# Fitting a Nanobody to a DUF2442 Protein

How does a binder cover a patch of leucine, tryptophan and isoleucine while also accommodating the acidic and polar groups around it? Burying nonpolar surface is favorable, but taking water away from a charge has a cost. This is the problem posed by our target, a bacterial DUF2442 domain-containing protein.

Target sequence: MDVLHVSVLPDFILRLDYANGEQRQFDMKPLLQMSPWNRIAAPERFEKAYIDYGTVVWPGNIDIAPETLYADSIPLPRPSGQRVSA

Starting nanobody: EVQLVESGGGLVQPGGSLTLSCAASGFTISTYLMAWYRQAPGKKRELVAGVMRAGMIGYMDSVKGRFTISRDNAKNSVYLQMNSLRAEDTAVYYCAAINLVTVEFDYWGQGTLVTVSS

Structure prediction before any mutation:
Amino acid sequence: MDVLHVSVLPDFILRLDYANGEQRQFDMKPLLQMSPWNRIAAPERFEKAYIDYGTVVWPGNIDIAPETLYADSIPLPRPSGQRVSA
Amino acid sequence: EVQLVESGGGLVQPGGSLTLSCAASGFTISTYLMAWYRQAPGKKRELVAGVMRAGMIGYMDSVKGRFTISRDNAKNSVYLQMNSLRAEDTAVYYCAAINLVTVEFDYWGQGTLVTVSS
């Protein structure tokens, strides 16, 4: 399942928009102490996330496996026409 | 009841190797980030290595290239192969199961002592 769009939320959280209409949230904090993700553990680096090859990538060839993004993220309920403060 | 049980610790000389095992019972590890932490006397517990559900692996820089984490979901177990051990690796090693939905440590083991001494 390809990620179409990534948004960076406060506290090292990624919001992921998938091609099938799913929206999911992934918390990067458990990974940030580990190599190579420790190199993006500053907010100014973390915010540079973008989509390449159907997954989230950061400058420096730092990425995260697309199956991990999907398997280890949580789904966001998005009722039609309604907005919810998280 | 739920348990994580570490084993394989012991006394080893610098440059030596040990394999730690972590066996889970009462729950399945397949949906967890499984990790090894360690705590040396007088220090905070620190992350050593983690392995995600789908097998993605991360290491602390201090152990990268020397330690290898693996998981075997069929045996409900996690392993830490430790090579080229140094005195600073001396610590109690803990296995942990981290729930990425809640971002909480759902389960911890009791620890296994590794002593690296000449």

Numbering runs sequentially along each chain, without an antibody scheme. All structures here are predicted, and every verdict on binding is computed from them rather than measured.

At the start, the binder's CDR2 lies against the target's Leu31, Trp37 and Thr68, CDR1 meets Pro30, and CDR3 reaches Asp27, Asp72 and Ile74. Each mutant is built from and compared with the template, meaning the best design so far.

## 1. G58W

Q: What happens when CDR2's Gly58 becomes tryptophan?

A: G58W is predicted to be harmful. Glycine only grazes the target's Met34 and Trp37, and an indole may not fit there. The mutant has no reliable pose to confirm this.

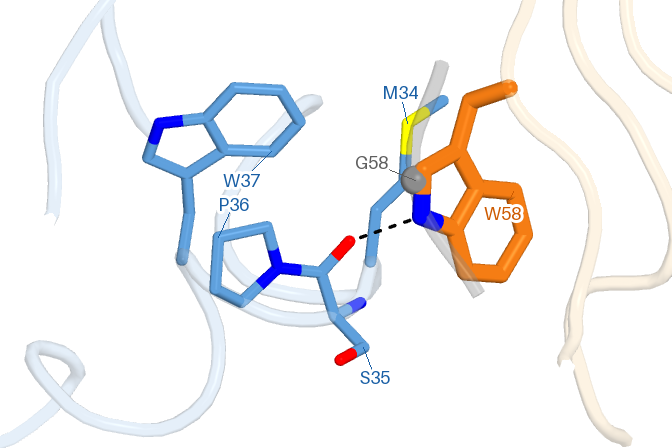
G58W, with the old residue gray, the new one orange, and target Met34, Ser35, Pro36 and Trp37 blue. Each close-up shows one of several predicted models, with close polar atoms joined by dashes; the description keeps to bonds found in a majority of the models.

## 2. V103F

Q: How does phenylalanine fare in place of CDR3's Val103?

A: V103F gives a predicted loss. Valine rests against the target's Asp27, where a large nonpolar ring may be unwelcome, though the ring's placement is uncertain.

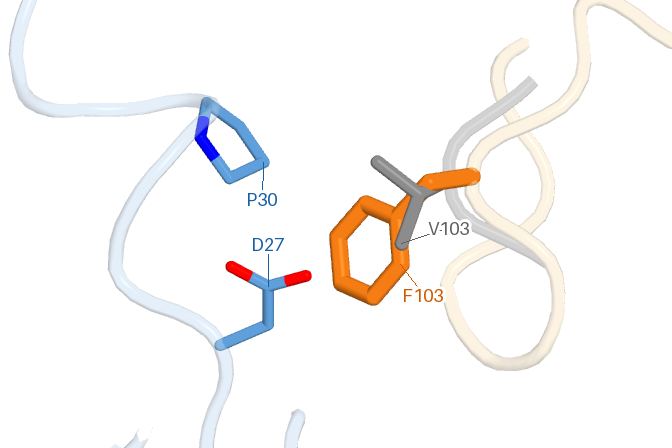
V103F beside target Asp27 and Pro30.

## 3. M56A

Q: What if CDR2's Met56 is trimmed to alanine?

A: M56A makes a poorer predicted binder. Methionine nestles among the target's Leu31, Trp37, Ile64 and Thr68. The new contacts are unresolved, but a methyl group probably cannot fill this largely hydrophobic pocket.

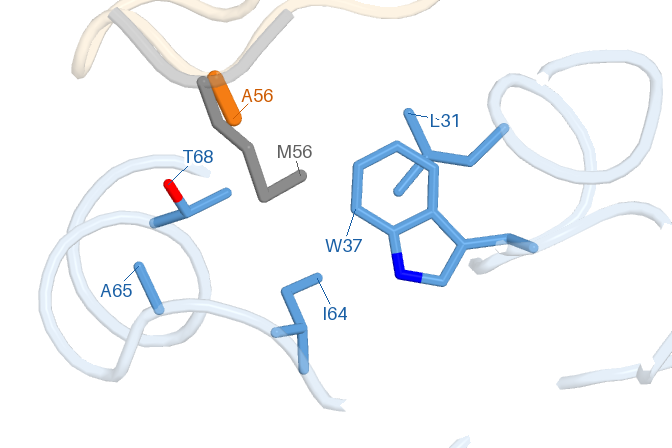
M56A among target Leu31, Trp37, Ile64 and Thr68.

## 4. M56I, V101L, V103R

Q: Suppose binder position 56 takes isoleucine, while CDR3's two valines become leucine and arginine?

A: Together, M56I, V101L and V103R are a predicted loss. They alter the pocket residue and those touching the target's Ile74 and Asp27. Arginine could in principle pair with aspartate, but no dependable pose emerges, and no single mutation can be blamed.

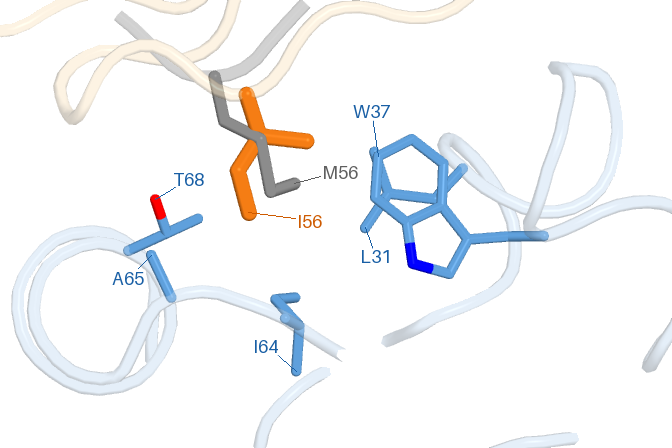
M56I with target Leu31, Trp37 and Ile64.

## 5. G50E, R53G, L100I

Q: What comes of adding an acid and removing an arginine in CDR2, with isoleucine at CDR3's position 100?

A: The G50E, R53G, L100I mutant is a poorer predicted binder, with uncertain geometry. In the template, Gly50 skims target Met34, Arg53 hydrogen-bonds to the backbone of target Ala71, and Arg53 and Leu100 lean on target Asp72. A more negative CDR2 may suit this acidic neighborhood less well.

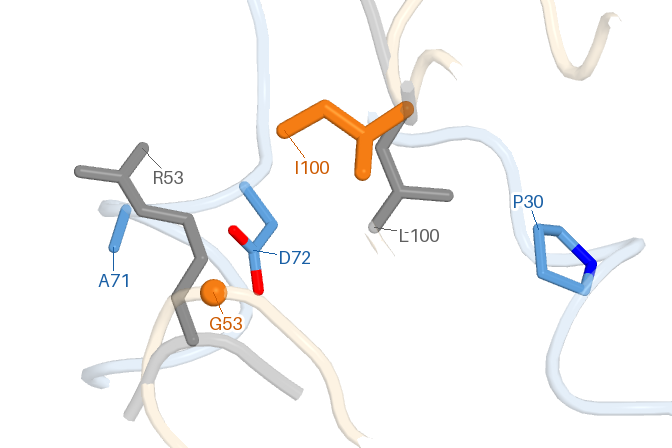
L100I and R53G near target Pro30, Ala71 and Asp72.

## 6. L33T, M56A, I98L

Q: How does alanine at binder position 56 do alongside mutations in CDR1 and CDR3?

A: Combining L33T, M56A and I98L is predicted to be harmful. The template's Leu33 touches target Pro30, while its Ile98 has no lasting partner. The mutant cannot be placed reliably, but M56A, unfavorable alone, could account for the loss.

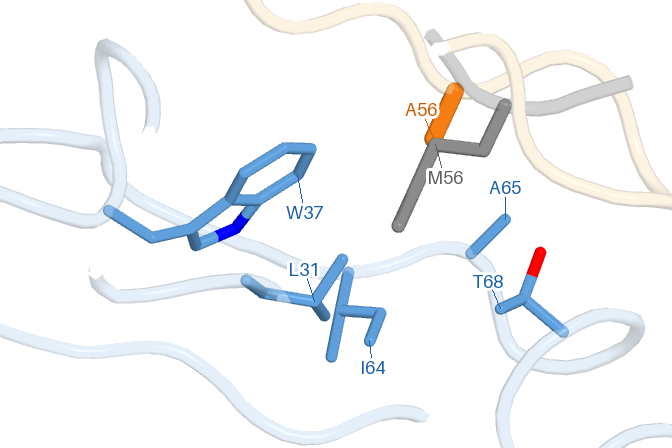
M56A facing target Leu31, Trp37 and Thr68.

## 7. I57T

Q: Does it matter if CDR2's Ile57 becomes a smaller, polar threonine?

A: I57T is a predicted gain and enters the template. Either residue merely brushes target Trp37, but the binder's neighboring Met56 now also reaches target Ala65. The benefit may therefore be indirect, through how the loop settles.

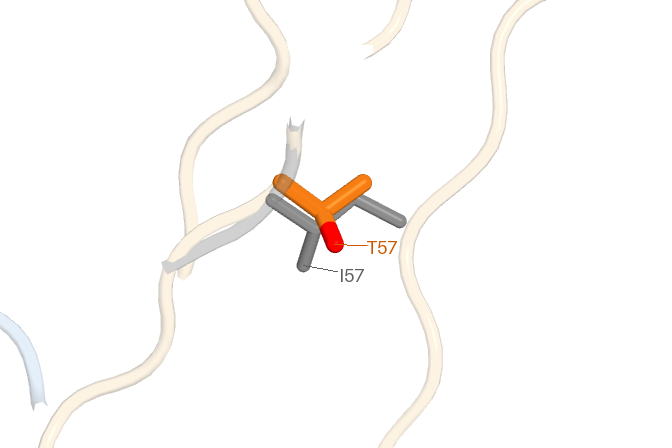
I57T, with no target residue close enough to draw.

## 8. E104L

Q: What about exchanging CDR3's charged Glu104 for leucine?

A: E104L is predicted to be harmful. The glutamate has no persistent contact with the target and the mutant has no trustworthy pose, so contacts do not explain this result.

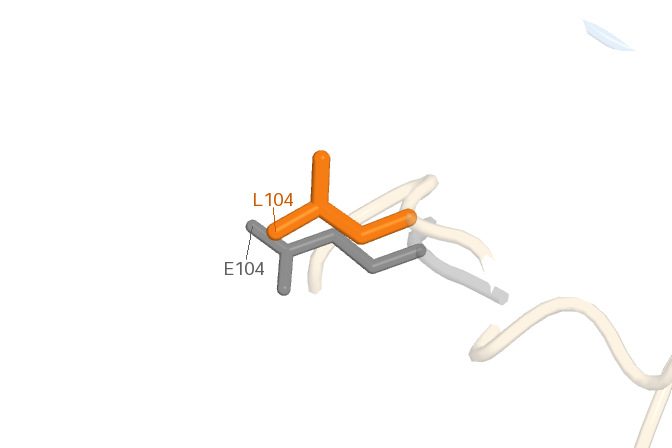
E104L, with no target residue within drawing range.

## 9. R53W

Q: Can tryptophan stand in for the binder's Arg53?

A: R53W brings a large predicted loss. Arginine bonds to the backbone of target Ala71 and lies against target Asp72. The new arrangement is unclear, but a rigid, neutral ring probably cannot match arginine's reach and charge.

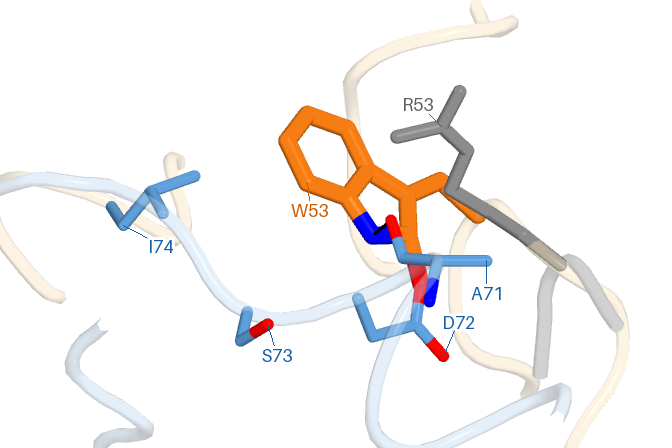
R53W near target Ala71, Asp72 and Ile74.

## 10. G58R

Q: How does a flexible, charged arginine do at the binder's Gly58?

A: G58R yields a far poorer predicted binder, without a settled pose. Glycine lightly touches the target's Met34, Ser35 and Trp37. Since tryptophan also loses here, lack of room is a likelier cause than charge alone.

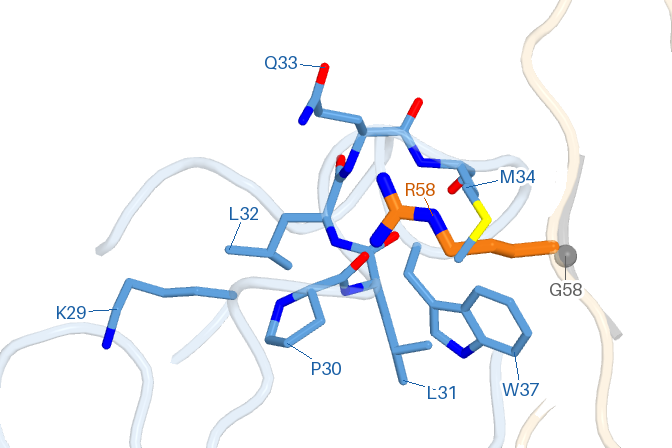
G58R laid onto the template's pose, near target Leu31, Met34 and Trp37.

## 11. L33P, G58L, L100M

Q: What follows from placing proline in CDR1, leucine in CDR2 and methionine in CDR3?

A: L33P, G58L and L100M are jointly predicted to be very harmful. The original residues face the target's Pro30, its Met34 to Trp37 stretch, and Asp72, respectively. Crowding or backbone strain is plausible, but the new contacts are unknown and the effects cannot be separated.

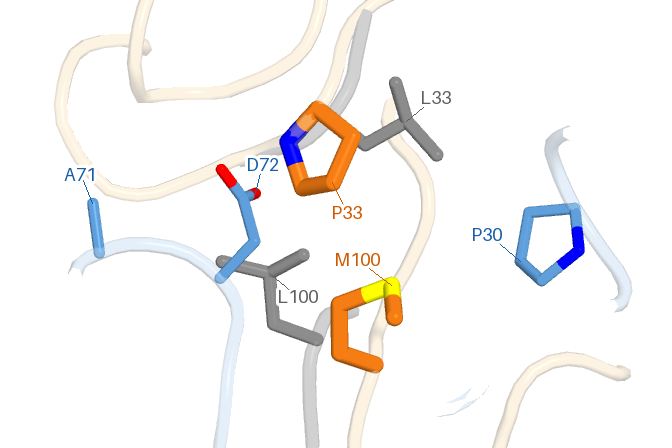
L100M and L33P laid onto the template's pose, with target Pro30, Ala71 and Asp72.

## 12. L33M

Q: What if CDR1's branched Leu33 becomes an unbranched methionine?

A: L33M is a large predicted gain and is carried forward. Both residues sit against target Pro30, but the backbone of binder Ala54 now hydrogen-bonds to target Asp72. Methionine's flexibility may let CDR2 seat more closely.

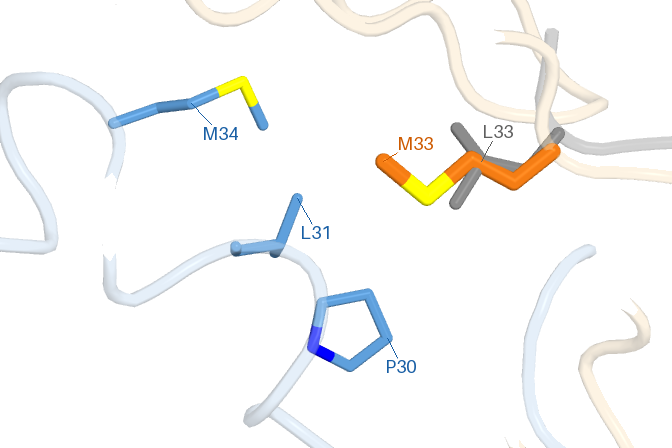
L33M beside target Pro30, Leu31 and Met34.

## 13. M56N

Q: How does a polar asparagine serve at the binder's Met56?

A: M56N is predicted to be very harmful. Asparagine hydrogen-bonds to target Thr68 but gives up methionine's packing throughout the pocket. Target Asp72 also loses its bond to binder Ala54 and its contact with binder Met52. New contacts from the binder's Arg53 and Leu100 apparently cannot compensate.

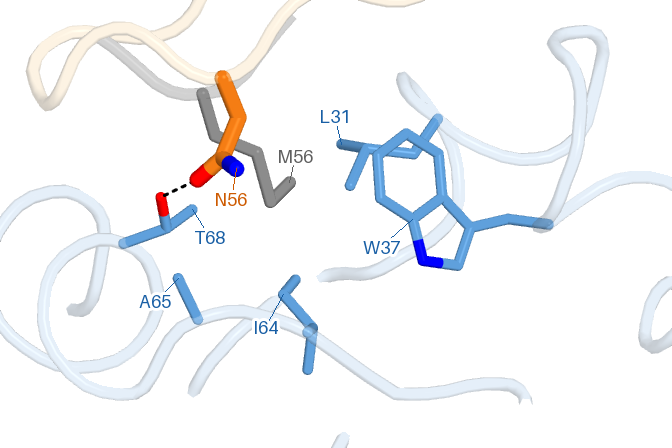
M56N among target Leu31, Trp37, Ile64, Ala65 and Thr68.

## 14. G50V

Q: What does a valine do at CDR2's Gly50?

A: G50V produces a predicted loss. Valine presses on target Met34, which glycine hardly reaches. However, binder Ala54 lets go of the target's Thr68 and Asp72, and binder Met60 leaves target Gln33. The added bulk seems to buy one contact by displacing others.

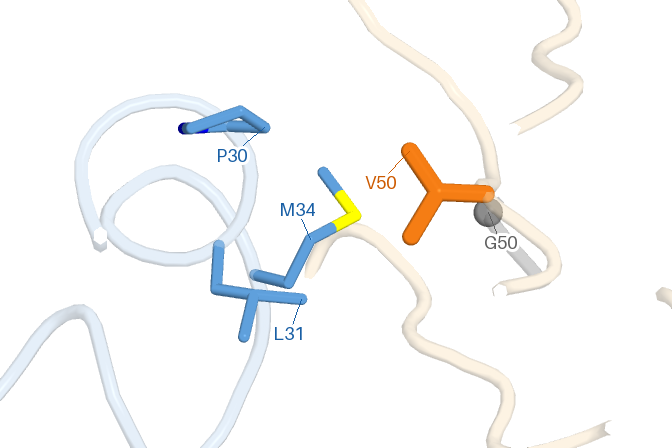
G50V near target Pro30, Leu31 and Met34.

## 15. L100G

Q: Suppose CDR3's Leu100 is reduced to glycine?

A: With L100G, the mutant is a much poorer predicted binder. Packing against target Asp72 gives way to a faint touch on target Ile74, and binder Ala54 loses its hydrogen bond. Leucine may shelter that bond or steady the loop.

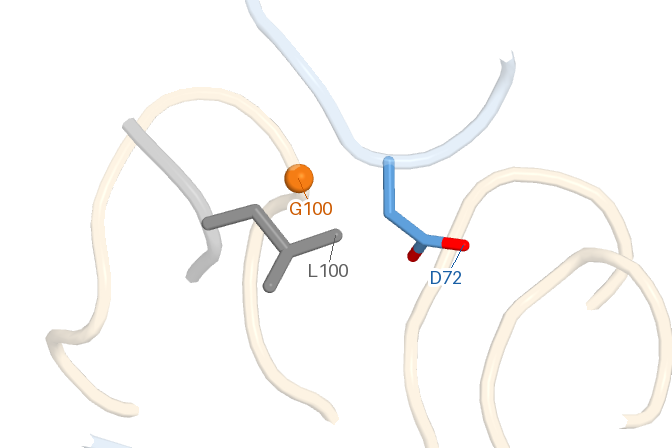
L100G beside target Asp72.

## 16. V101E, V103T, F105V

Q: What happens when CDR3 becomes more polar and sheds an aromatic ring?

A: V101E, V103T and F105V are predicted to be helpful as a set, and all join the template. Binder Glu101 settles against target Ile74, which valine by now only grazes. Binder Thr103 keeps the contacts with target Asp27 and Pro30, and position 105 still has no steady partner. The longer reach of Glu101 may contribute, but no mutation is tested alone.

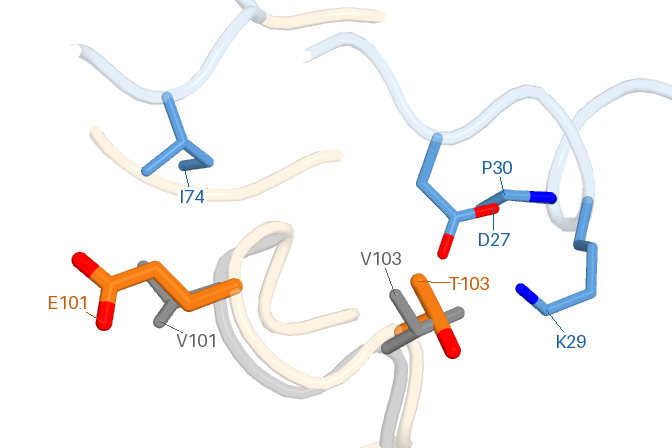
V103T and V101E with target Asp27, Lys29, Pro30 and Ile74.

## 17. M56L, T57A, D106S

Q: How does leucine fare in the pocket, with alanine next door and serine in CDR3?

A: A large predicted loss follows from M56L, T57A and D106S. Binder Leu56 retains the target's Trp37, Ile64 and Thr68 but misses Leu31 and Ala65. Binder positions 57 and 106 make little or no contact either way. Incomplete filling is a reasonable suspect, though the other mutations may matter too.

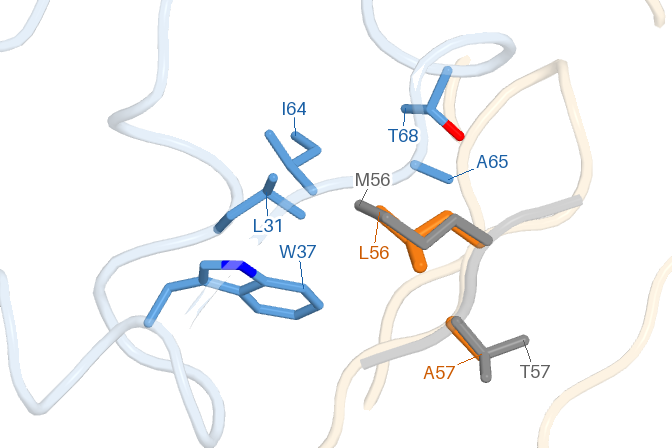
M56L and T57A with target Leu31, Trp37, Ile64 and Ala65.

## 18. T103Y

Q: Can tyrosine, which also carries a hydroxyl, replace the binder's Thr103?

A: T103Y makes a far poorer predicted binder. Tyrosine still meets the target's Asp27 and Pro30, but the bond from binder Ala54 to target Asp72 disappears. Taken with the phenylalanine result, this suggests that rings are too bulky here.

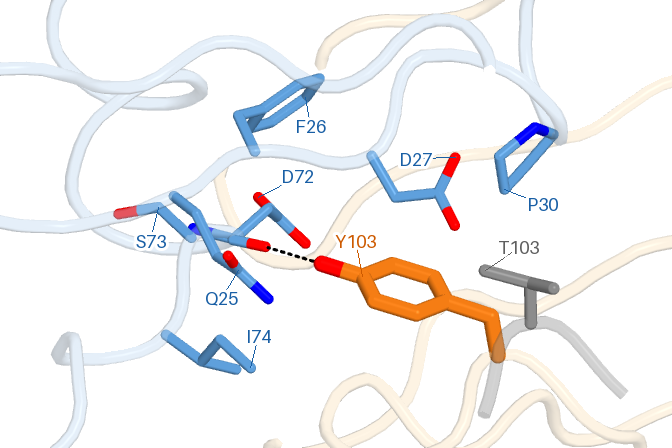
T103Y near target Phe26, Asp27, Pro30 and Asp72.

## 19. M52L

Q: Is leucine interchangeable with CDR2's Met52?

A: M52L is a predicted loss. Leucine touches the same target residues, Leu31, Thr68 and Asp72, yet binder Met56 loses its hold on target Leu31. Branching may disturb how the two binder side chains share that surface.

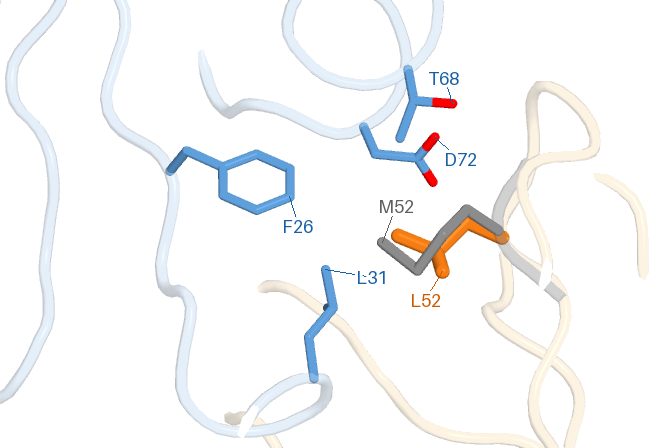
M52L among target Phe26, Leu31, Thr68 and Asp72.

## What the target wants

The best design of the series carries L33M, I57T, V101E, V103T and F105V, and is a far better predicted binder than the start, with a confidently modelled interface.

Final sequence: EVQLVESGGGLVQPGGSLTLSCAASGFTISTYMMAWYRQAPGKKRELVAGVMRAGMTGYMDSVKGRFTISRDNAKNSVYLQMNSLRAEDTAVYYCAAINLETTEVDYWGQGTLVTVSS

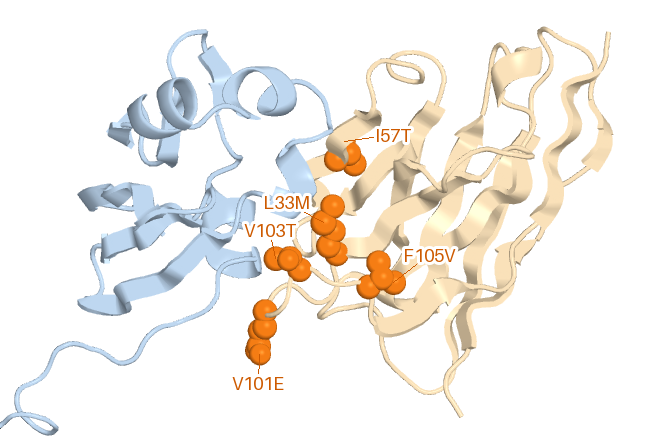
The final complex, with the target pale blue, the binder pale orange and the side chains that differ from the start as orange spheres.

The predictions favor flexible, hydrophobic methionines at the binder's center: Met56 in the pocket lined by target Leu31, Trp37, Ile64, Ala65 and Thr68, Met52 beside it, and Met33 on target Pro30. Around target Asp72, they favor the binder's positively charged Arg53, the backbone hydrogen bond from Ala54 and the bulk of Leu100. The binder's Tyr59 backbone, Lys64 and Asp61 add hydrogen bonds to the target's Ser35 and Asn38, although no mutant tests them.

At the binder's edges, the predictions prefer threonine at 57 and the combination of Glu101, Thr103 and Val105, with Glu104 retained. They argue against adding bulk at Gly50 or Gly58, placing aromatic rings at 53 or 103, and putting a short or polar side chain at 56.